# Fitting a nanobody to the charged face of an HMA domain

How does a binder grip a surface where lysine, arginine and glutamate side chains sit beside hydrophobic ones? Covering hydrophobic groups is generally favorable, but pulling water away from a charge is costly unless a suitable partner takes its place. That is the problem posed by a helix and a neighboring strand on our target, an HMA domain-containing protein from Mycoplasmatota.

Target sequence: MKIAYIKGICCKGCAKELEGIFNNIYGISNVKVSVDDCAVSYDGYVSKRVILEALEGTKYEIEKIVSK

Starting nanobody, 121 residues: QVQLQESGGGLEQPGGSLRLSCATSGVIDNILFIGWYRQAPGKQRELVATFDSDGNRRYADFVEGRFTISRDNAKNTVYLQMNGLRPEDTAVYYCHAVVDDPSSDDIYYYWGQGTQVTVSS

The two are predicted to dock like this:
Amino acid sequence: MKIAYIKGICCKGCAKELEGIFNNIYGISNVKVSVDDCAVSYDGYVSKRVILEALEGTKYEIEKIVSK
Amino acid sequence: QVQLQESGGGLEQPGGSLRLSCATSGVIDNILFIGWYRQAPGKQRELVATFDSDGNRRYADFVEGRFTISRDNAKNTVYLQMNGLRPEDTAVYYCHAVVDDPSSDDIYYYWGQGTQVTVSS
Repeated sequence: MKIAYIKGICCKGCAKELEGIFNNIYGISNVKVSVDDCAVSYDGYVSKRVILEALEGTKYEIEKIVSK
Repeated sequence: QVQLQESGGGLEQPGGSLRLSCATSGVIDNILFIGWYRQAPGKQRELVATFDSDGNRRYADFVEGRFTISRDNAKNTVYLQMNGLRPEDTAVYYCHAVVDDPSSDDIYYYWGQGTQVTVSS
């Protein structure tokens, strides 16, 4: 399991948008977005670059990605 | 640890041209994305053009082939050639870089101070 801490998650609409973005990334599963934690948790072996590309041009900025 | 310095903004007539420059310095080896955003007064910041680390270029739809992003690696400088300027291109243009620090889990975002582009109506 990995956790991406993301700046810009402000409401349930943001959470739904991020859930959609992450679910469209090949190799990612079990996506859960937490507004309170400003984070997205997921499973999968996907590089930081691929996730950053999926968010490019959006208001969402990844601060860090940690493995748990 | 990355510094970005924009230049080349100014006042232009519709249909005119400008070239923006973004000089990069500091620890630049880990830049994943570098490019240009713009922000007009009272509007949200929006992507204009970007390079990725593989040299692929991406443009916002509103560019419509009028702008070209380029890079001179010997000078550590990224350019935005802006042709066919329109009044709606009036904005502050920001150089922006995304850096993946291999020594930590952190990702860093850098912004220049911005350069004003004004296209008369």

All structures and binding effects here are computed predictions, not laboratory measurements. A script chooses the mutations and applies them to the best design so far, called the template. Numbering is sequential along each chain rather than following an antibody scheme, and CDR1, CDR2 and CDR3 are the nanobody's variable loops.

## 1. F33V

Does F33V disrupt the binder's association with the target?

Result: Yes, association is predicted to suffer. Phe33 in CDR1 rests against the target's Leu52, Glu53 and Glu56, around the end of the helix. With valine, the binder cannot be placed reliably. The smaller side chain may fall short of that surface, and the starting design remains the template.

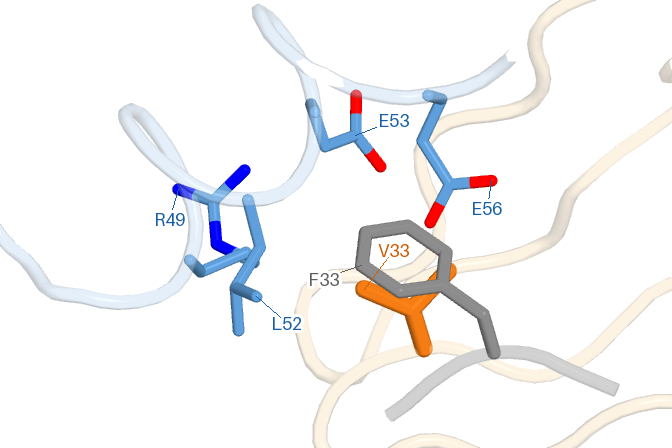
F33V beside target Arg49, Leu52, Glu53 and Glu56, with the old side chain gray, the new one orange and target residues blue. Dashes in these pictures mark polar contacts in a single prediction; the text counts only contacts that most of the models share.

## 2. F33W

Does the F33W variant bind more tightly than the template?

Result: No, it is predicted to bind less tightly. Again no dependable pose emerges. Tryptophan's double ring may be too bulky for the space phenylalanine occupies, so Phe33 stays in the template.

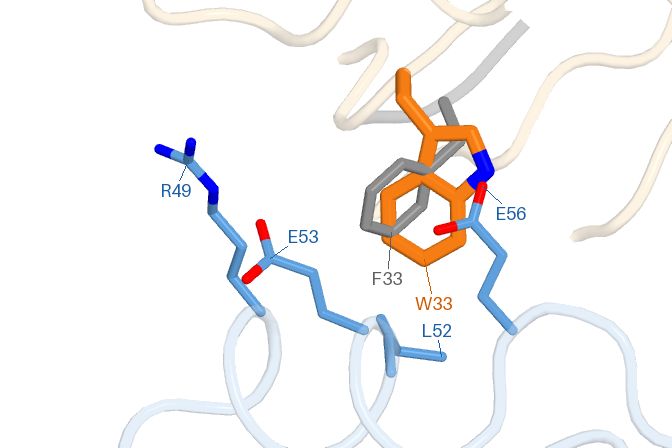
F33W with target Arg49, Leu52, Glu53 and Glu56.

## 3. I107L

Would I107L disrupt binding?

Result: Yes, modelled binding is weaker. Ile107 in CDR3 nestles against target Leu52 and Ile62 while its backbone hydrogen-bonds to that of Glu63. Leucine leaves the pose uncertain and is not kept. The two side chains are the same size, which suggests that the position of the branch matters.

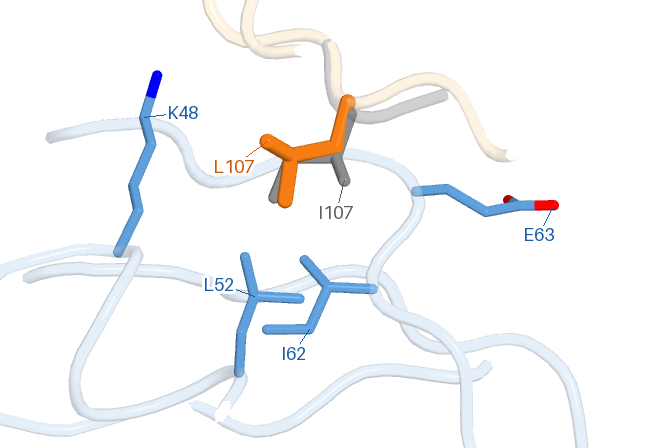
I107L with target Lys48, Leu52, Ile62 and Glu63.

## 4. F33I + D52S

Would the F33I + D52S variant bind better or worse than the template?

Result: Far better, according to the prediction, and it becomes the template. Binder Ile33 touches the same residues that phenylalanine does. In CDR2, Asp52 forms a salt bridge with target Arg49 but also sits near the negative Glu53; Ser52 gives up the bridge and hydrogen-bonds to that glutamate. Binder Ile107 also gains packing against target Glu63.

Replacing repulsion with a hydrogen bond plausibly helps, but the mutations arrive together, so neither can take the credit alone.

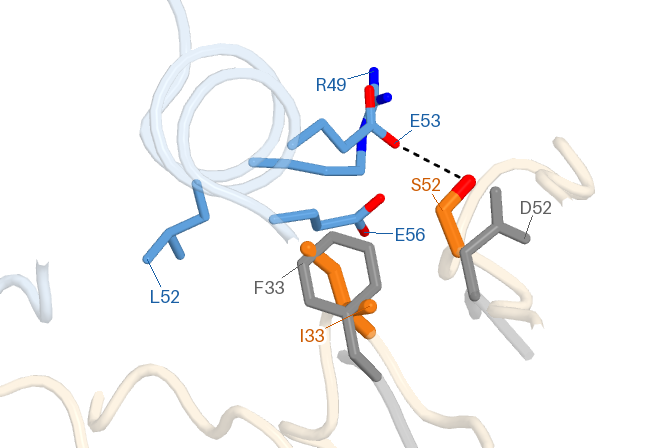
F33I + D52S with target Arg49, Leu52, Glu53 and Glu56.

## 5. N56Y + I107P

Is the N56Y + I107P variant going to bind worse?

Result: Yes, it is predicted to be far worse, and is dropped. Asn56 in CDR2 only grazes target Arg49 and Glu53, whereas Ile107 holds the strand. Neither replacement keeps a steady contact, and the binder shifts, breaking the bond from its Ser52 to target Glu53. Proline lacks the backbone NH used in strand pairing, making it a likely culprit, though tyrosine may contribute.

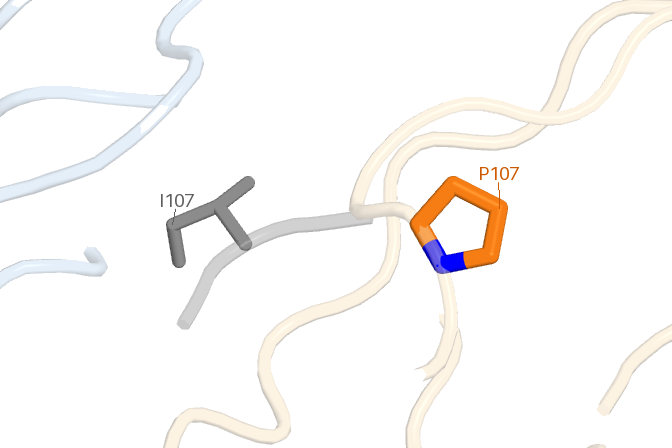
I107P, with the earlier binder overlaid on the new pose.

## 6. L32W

Does L32W disrupt association with the target?

Result: Yes, predicted association is severely disrupted. Leu32 in CDR1 lightly brushes target Lys48, Arg49 and Leu52. Tryptophan presses against the latter two, and CDR3 gains polar contacts. However, binder Ile33 loses target Leu52 and Glu53, and binder Ser52 loses its hydrogen bond. The large ring seems to pry these residues off the helix, and the template stands.

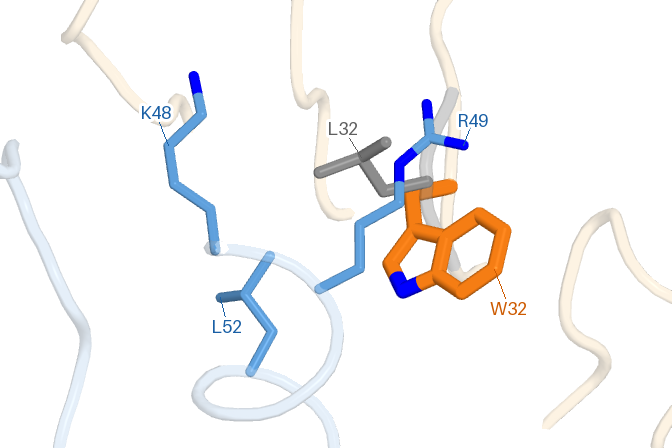
L32W with target Lys48, Arg49 and Leu52.

## 7. L32D + T50R

Does the L32D + T50R variant bind more tightly than the template?

Result: No, less tightly in the prediction. Binder Asp32 forms a salt bridge with target Arg49. In CDR2, Arg50 replaces threonine's hydrogen bond to target Glu56 with bridges to both Glu53 and Glu56. Yet binder Ile33 loses its packing altogether, a cost the new charge pairs apparently cannot repay. Neither mutation is kept.

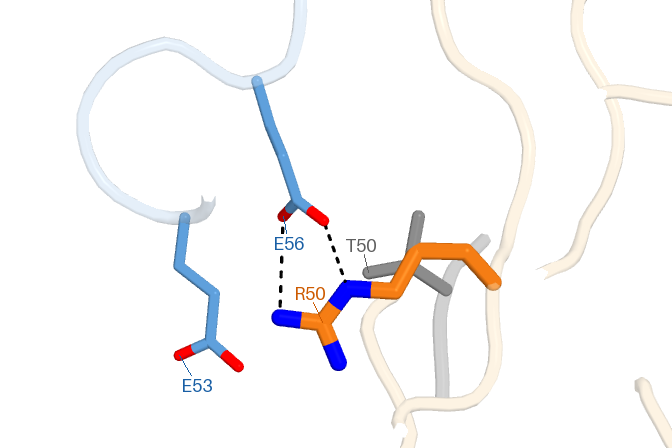
T50R with target Glu53 and Glu56.

## 8. N56R

Would N56R disrupt binding?

Result: No, modelled binding looks undisturbed. Arginine turns a glancing contact into a salt bridge with target Glu53. The attraction may only just cover the cost of dehydrating and immobilizing a long, charged side chain. The template keeps Asn56.

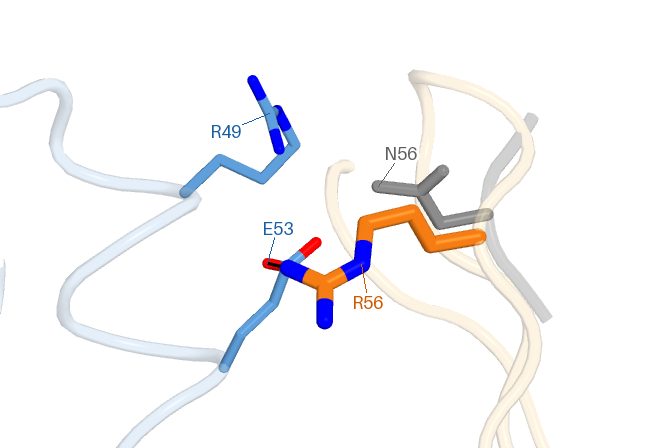
N56R with target Arg49 and Glu53.

## 9. I107N

Would the I107N variant bind better or worse than the template?

Result: Far worse, by prediction, with no trustworthy pose. Asparagine puts a polar amide where isoleucine meets target Leu52, Ile62 and Glu63. This spot probably needs a hydrophobic partner, and the binder retains Ile107.

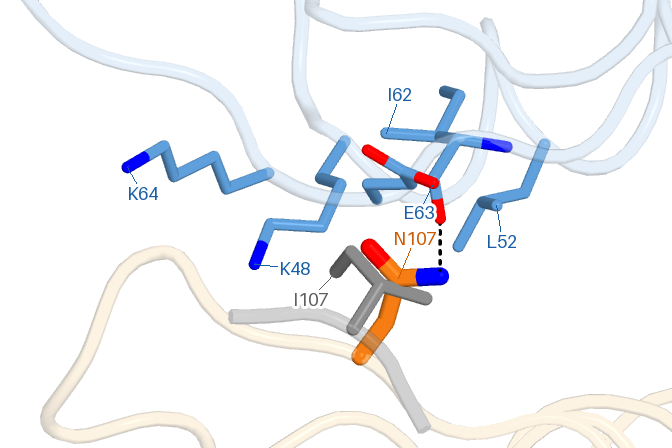
I107N with target Lys48, Leu52, Ile62, Glu63 and Lys64.

## 10. D105V

Is the D105V variant going to bind worse?

Result: No, it is expected to bind about equally well. Asp105 in CDR3 lies against target Ile65 and Val66, sharing a backbone hydrogen bond with Ile65. Valine loses that bond and leans on target Lys64 and Val66, suggesting that this part of the loop has more than one acceptable arrangement. The template is unchanged.

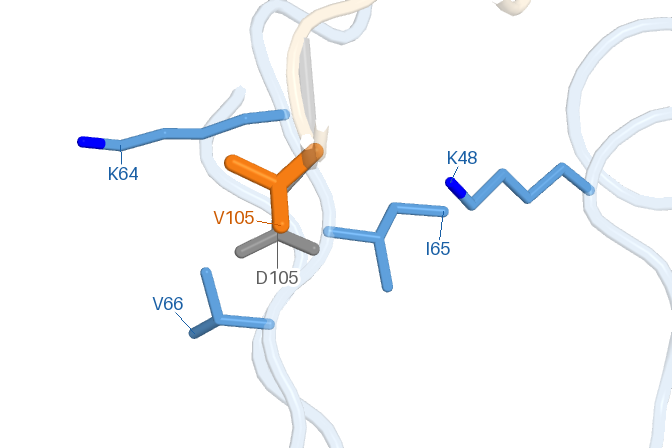
D105V with target Lys48, Lys64, Ile65 and Val66.

## 11. D54S + I107H

Does D54S + I107H disrupt association with the target?

Result: Yes, computed association is much weaker. In CDR2, Ser54 offers target Arg49 a hydrogen bond in place of aspartate's salt bridge. Binder His107 still touches target Leu52 and Ile62, but bonds to the backbone of Ile62 instead of Glu63. Binder Asp105 also loses its backbone bond to target Ile65. Either the lost charge pair or the altered strand pairing could be responsible, and both mutations are discarded.

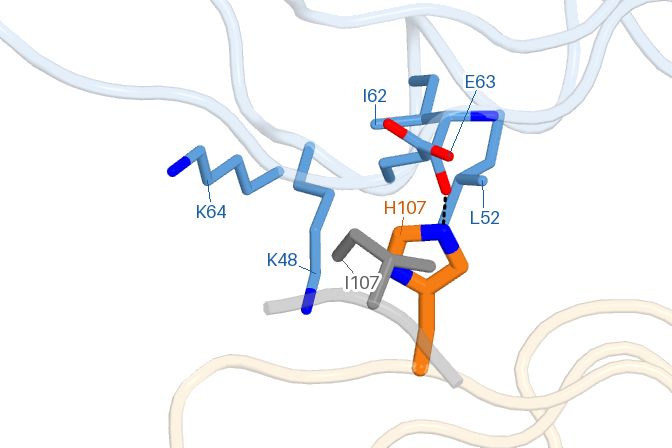
I107H with target Lys48, Leu52, Ile62, Glu63 and Lys64.

## 12. D106R

Does the D106R variant bind more tightly than the template?

Result: Yes, it is predicted to bind more tightly, and becomes the template. Asp106 in CDR3 hardly reaches target Glu63 and Lys64, and arginine actually brings a like charge near that lysine. The benefit may be indirect: the binder's neighboring Asp105 leaves target Ile65 and Val66 to form a salt bridge with Lys48.

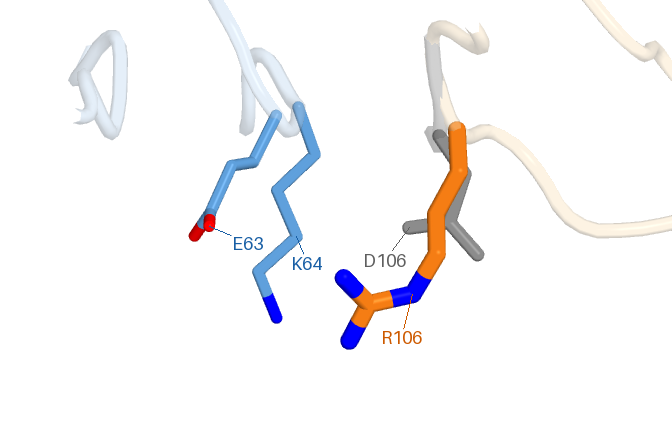
D106R with target Glu63 and Lys64.

## 13. L32I + D105Y

Would L32I + D105Y disrupt binding?

Result: No, predicted binding looks much the same. Binder Ile32 settles against target Arg49 and Leu52, while binder Tyr105 gives up the bridge to target Lys48 and merely skims Lys64. A gain and a loss may cancel, or both may be minor. Neither mutation is carried forward.

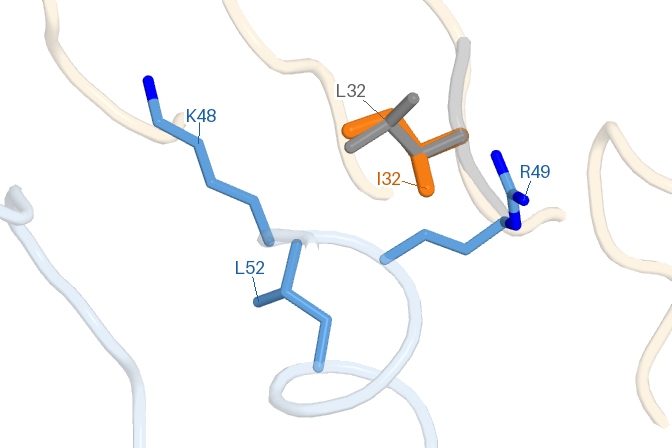
L32I with target Lys48, Arg49 and Leu52.

## 14. S52A

Would the S52A variant bind better or worse than the template?

Result: Neither; the prediction is about the same, so serine stays. Alanine cannot make the hydrogen bond to target Glu53, and target Glu56 switches its hydrogen bond from binder Thr50 to framework Tyr37. Serine's bond thus looks dispensable, hinting that any benefit of D52S comes more from removing the negative charge.

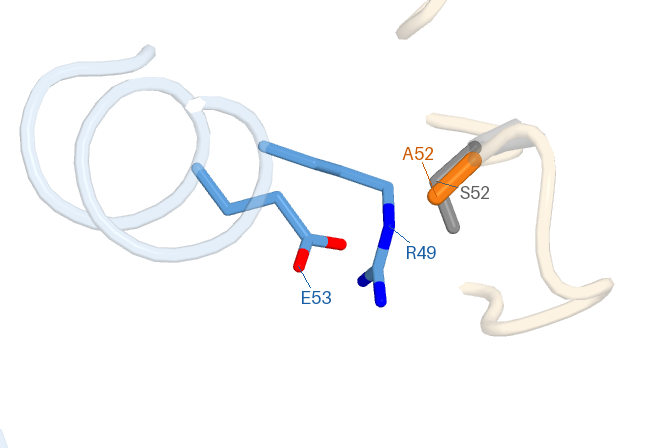
S52A with target Arg49 and Glu53.

## 15. N56S

Is the N56S variant going to bind worse?

Result: No, it is predicted to bind better, and becomes the template. Both asparagine and serine make only fleeting contact with target Glu53. Binder Tyr37 takes over from Thr50 in bonding to target Glu56, but the same switch accompanies S52A without a gain. The contacts do not explain this improvement.

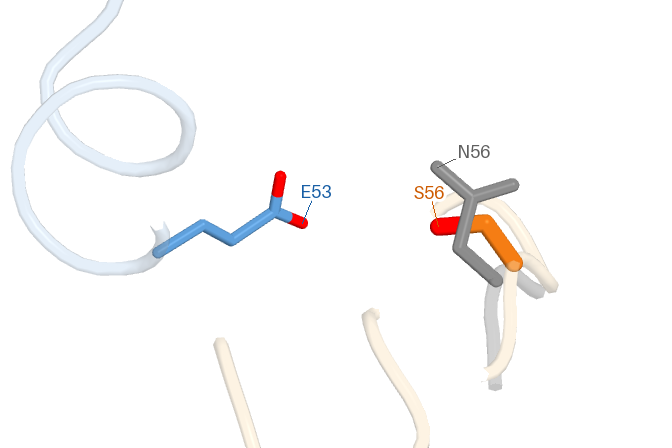
N56S with target Glu53.

## 16. D54G + I107L

Does D54G + I107L disrupt association with the target?

Result: Yes, modelled association weakens, and the template stands. Binder Gly54 forfeits aspartate's packing and salt bridge with target Arg49, although it also removes a like charge near Glu53. Binder Leu107 keeps the backbone bond to target Glu63 but no longer packs against it, and binder Ile33 loses contact with target Glu53. Leucine is already unfavorable alone in design 3, so glycine's share is unclear.

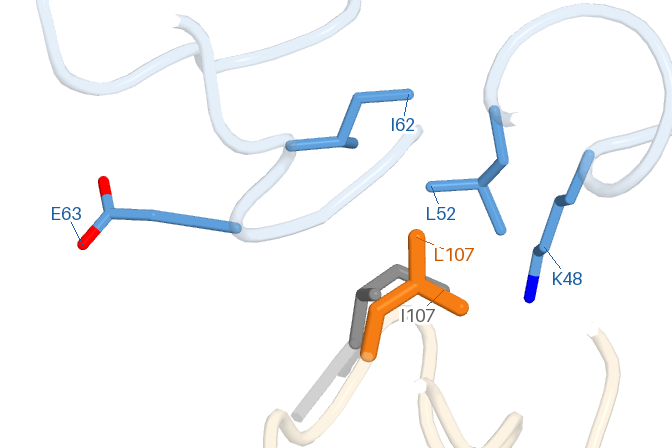
I107L with target Lys48, Leu52, Ile62 and Glu63.

## 17. R106F

Does the R106F variant bind more tightly than the template?

Result: No, it is expected to bind less tightly. Binder Arg106 scarcely touches target Glu63, whereas phenylalanine lies against both Glu63 and Lys64. The ring may shield those charges from water without offering enough in return. Arginine stays.

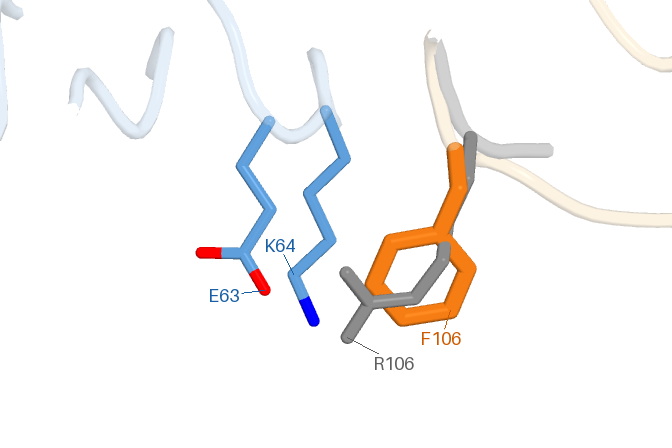
R106F with target Glu63 and Lys64.

## 18. S53G

Would S53G disrupt binding?

Result: Yes, predicted binding falls sharply, so the template keeps Ser53. Serine and glycine at this CDR2 position both just brush target Arg49. Elsewhere, binder Leu32 loses its packing against that arginine, and target Glu56 returns from binder Tyr37 to Thr50. These modest changes hardly explain so large a drop; glycine may make the loop too flexible.

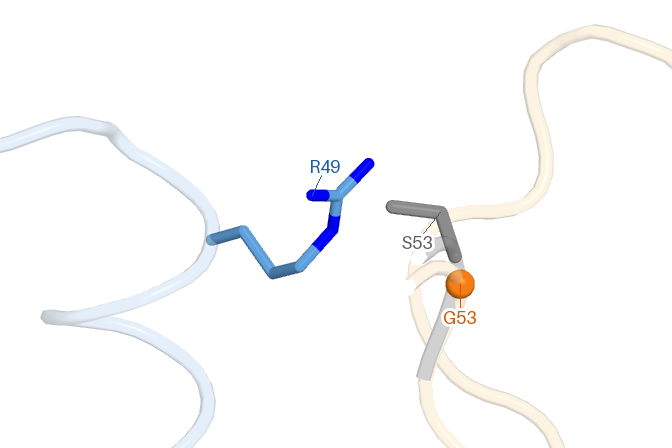
S53G with target Arg49.

## What this target wants from a binder

The best design overall is design 15, carrying F33I + D52S + N56S + D106R. It is predicted to bind far better than the starting nanobody, and its interface is modelled with confidence.

Final sequence: QVQLQESGGGLEQPGGSLRLSCATSGVIDNILIIGWYRQAPGKQRELVATFSSDGSRRYADFVEGRFTISRDNAKNTVYLQMNGLRPEDTAVYYCHAVVDDPSSDRIYYYWGQGTQVTVSS

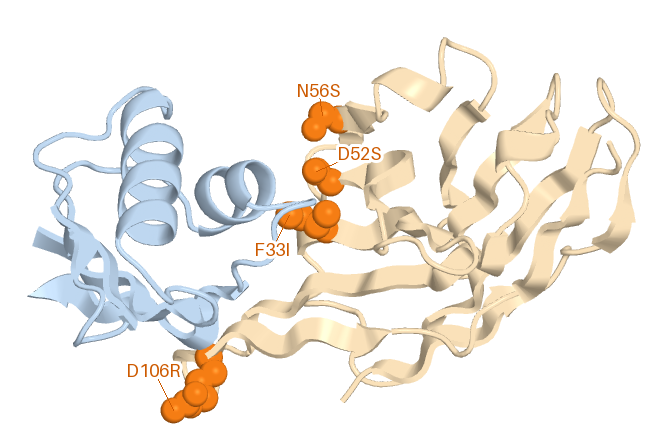
The final complex, with the target pale blue, the binder pale orange and side chains that differ from the start as orange spheres.

The predictions favor a closely fitted hydrophobic center, with binder Ile33, Val98 and Ile107 gathered around target Leu52. Ile107 also contacts the strand and pairs with the backbone of target Glu63, and every design that replaces it fares worse. Binder Tyr109 adds a hydrogen bond to the backbone of target Ile62. At binder position 33, valine and tryptophan trail phenylalanine, while isoleucine works in combination with D52S.

Around that center, the favored design matches the target's charges. Binder Asp54 pairs with target Arg49, and binder Asp100 and Asp105 with target Lys48. Near target Glu53, the predictions favor small, neutral binder residues: serine or alanine at 52 and serine at 56. Framework Tyr37 and Leu47 cover the target's loop at Glu56 and Gly57. Binder Ser53 and Arg106 are preferred despite little direct contact, perhaps because they shape their loops.

The predictions argue against tryptophan at binder position 32, glycine at 53 and phenylalanine at 106. They also discourage adding packing or salt bridges at the expense of the fit between binder Ile33 and the target's helix.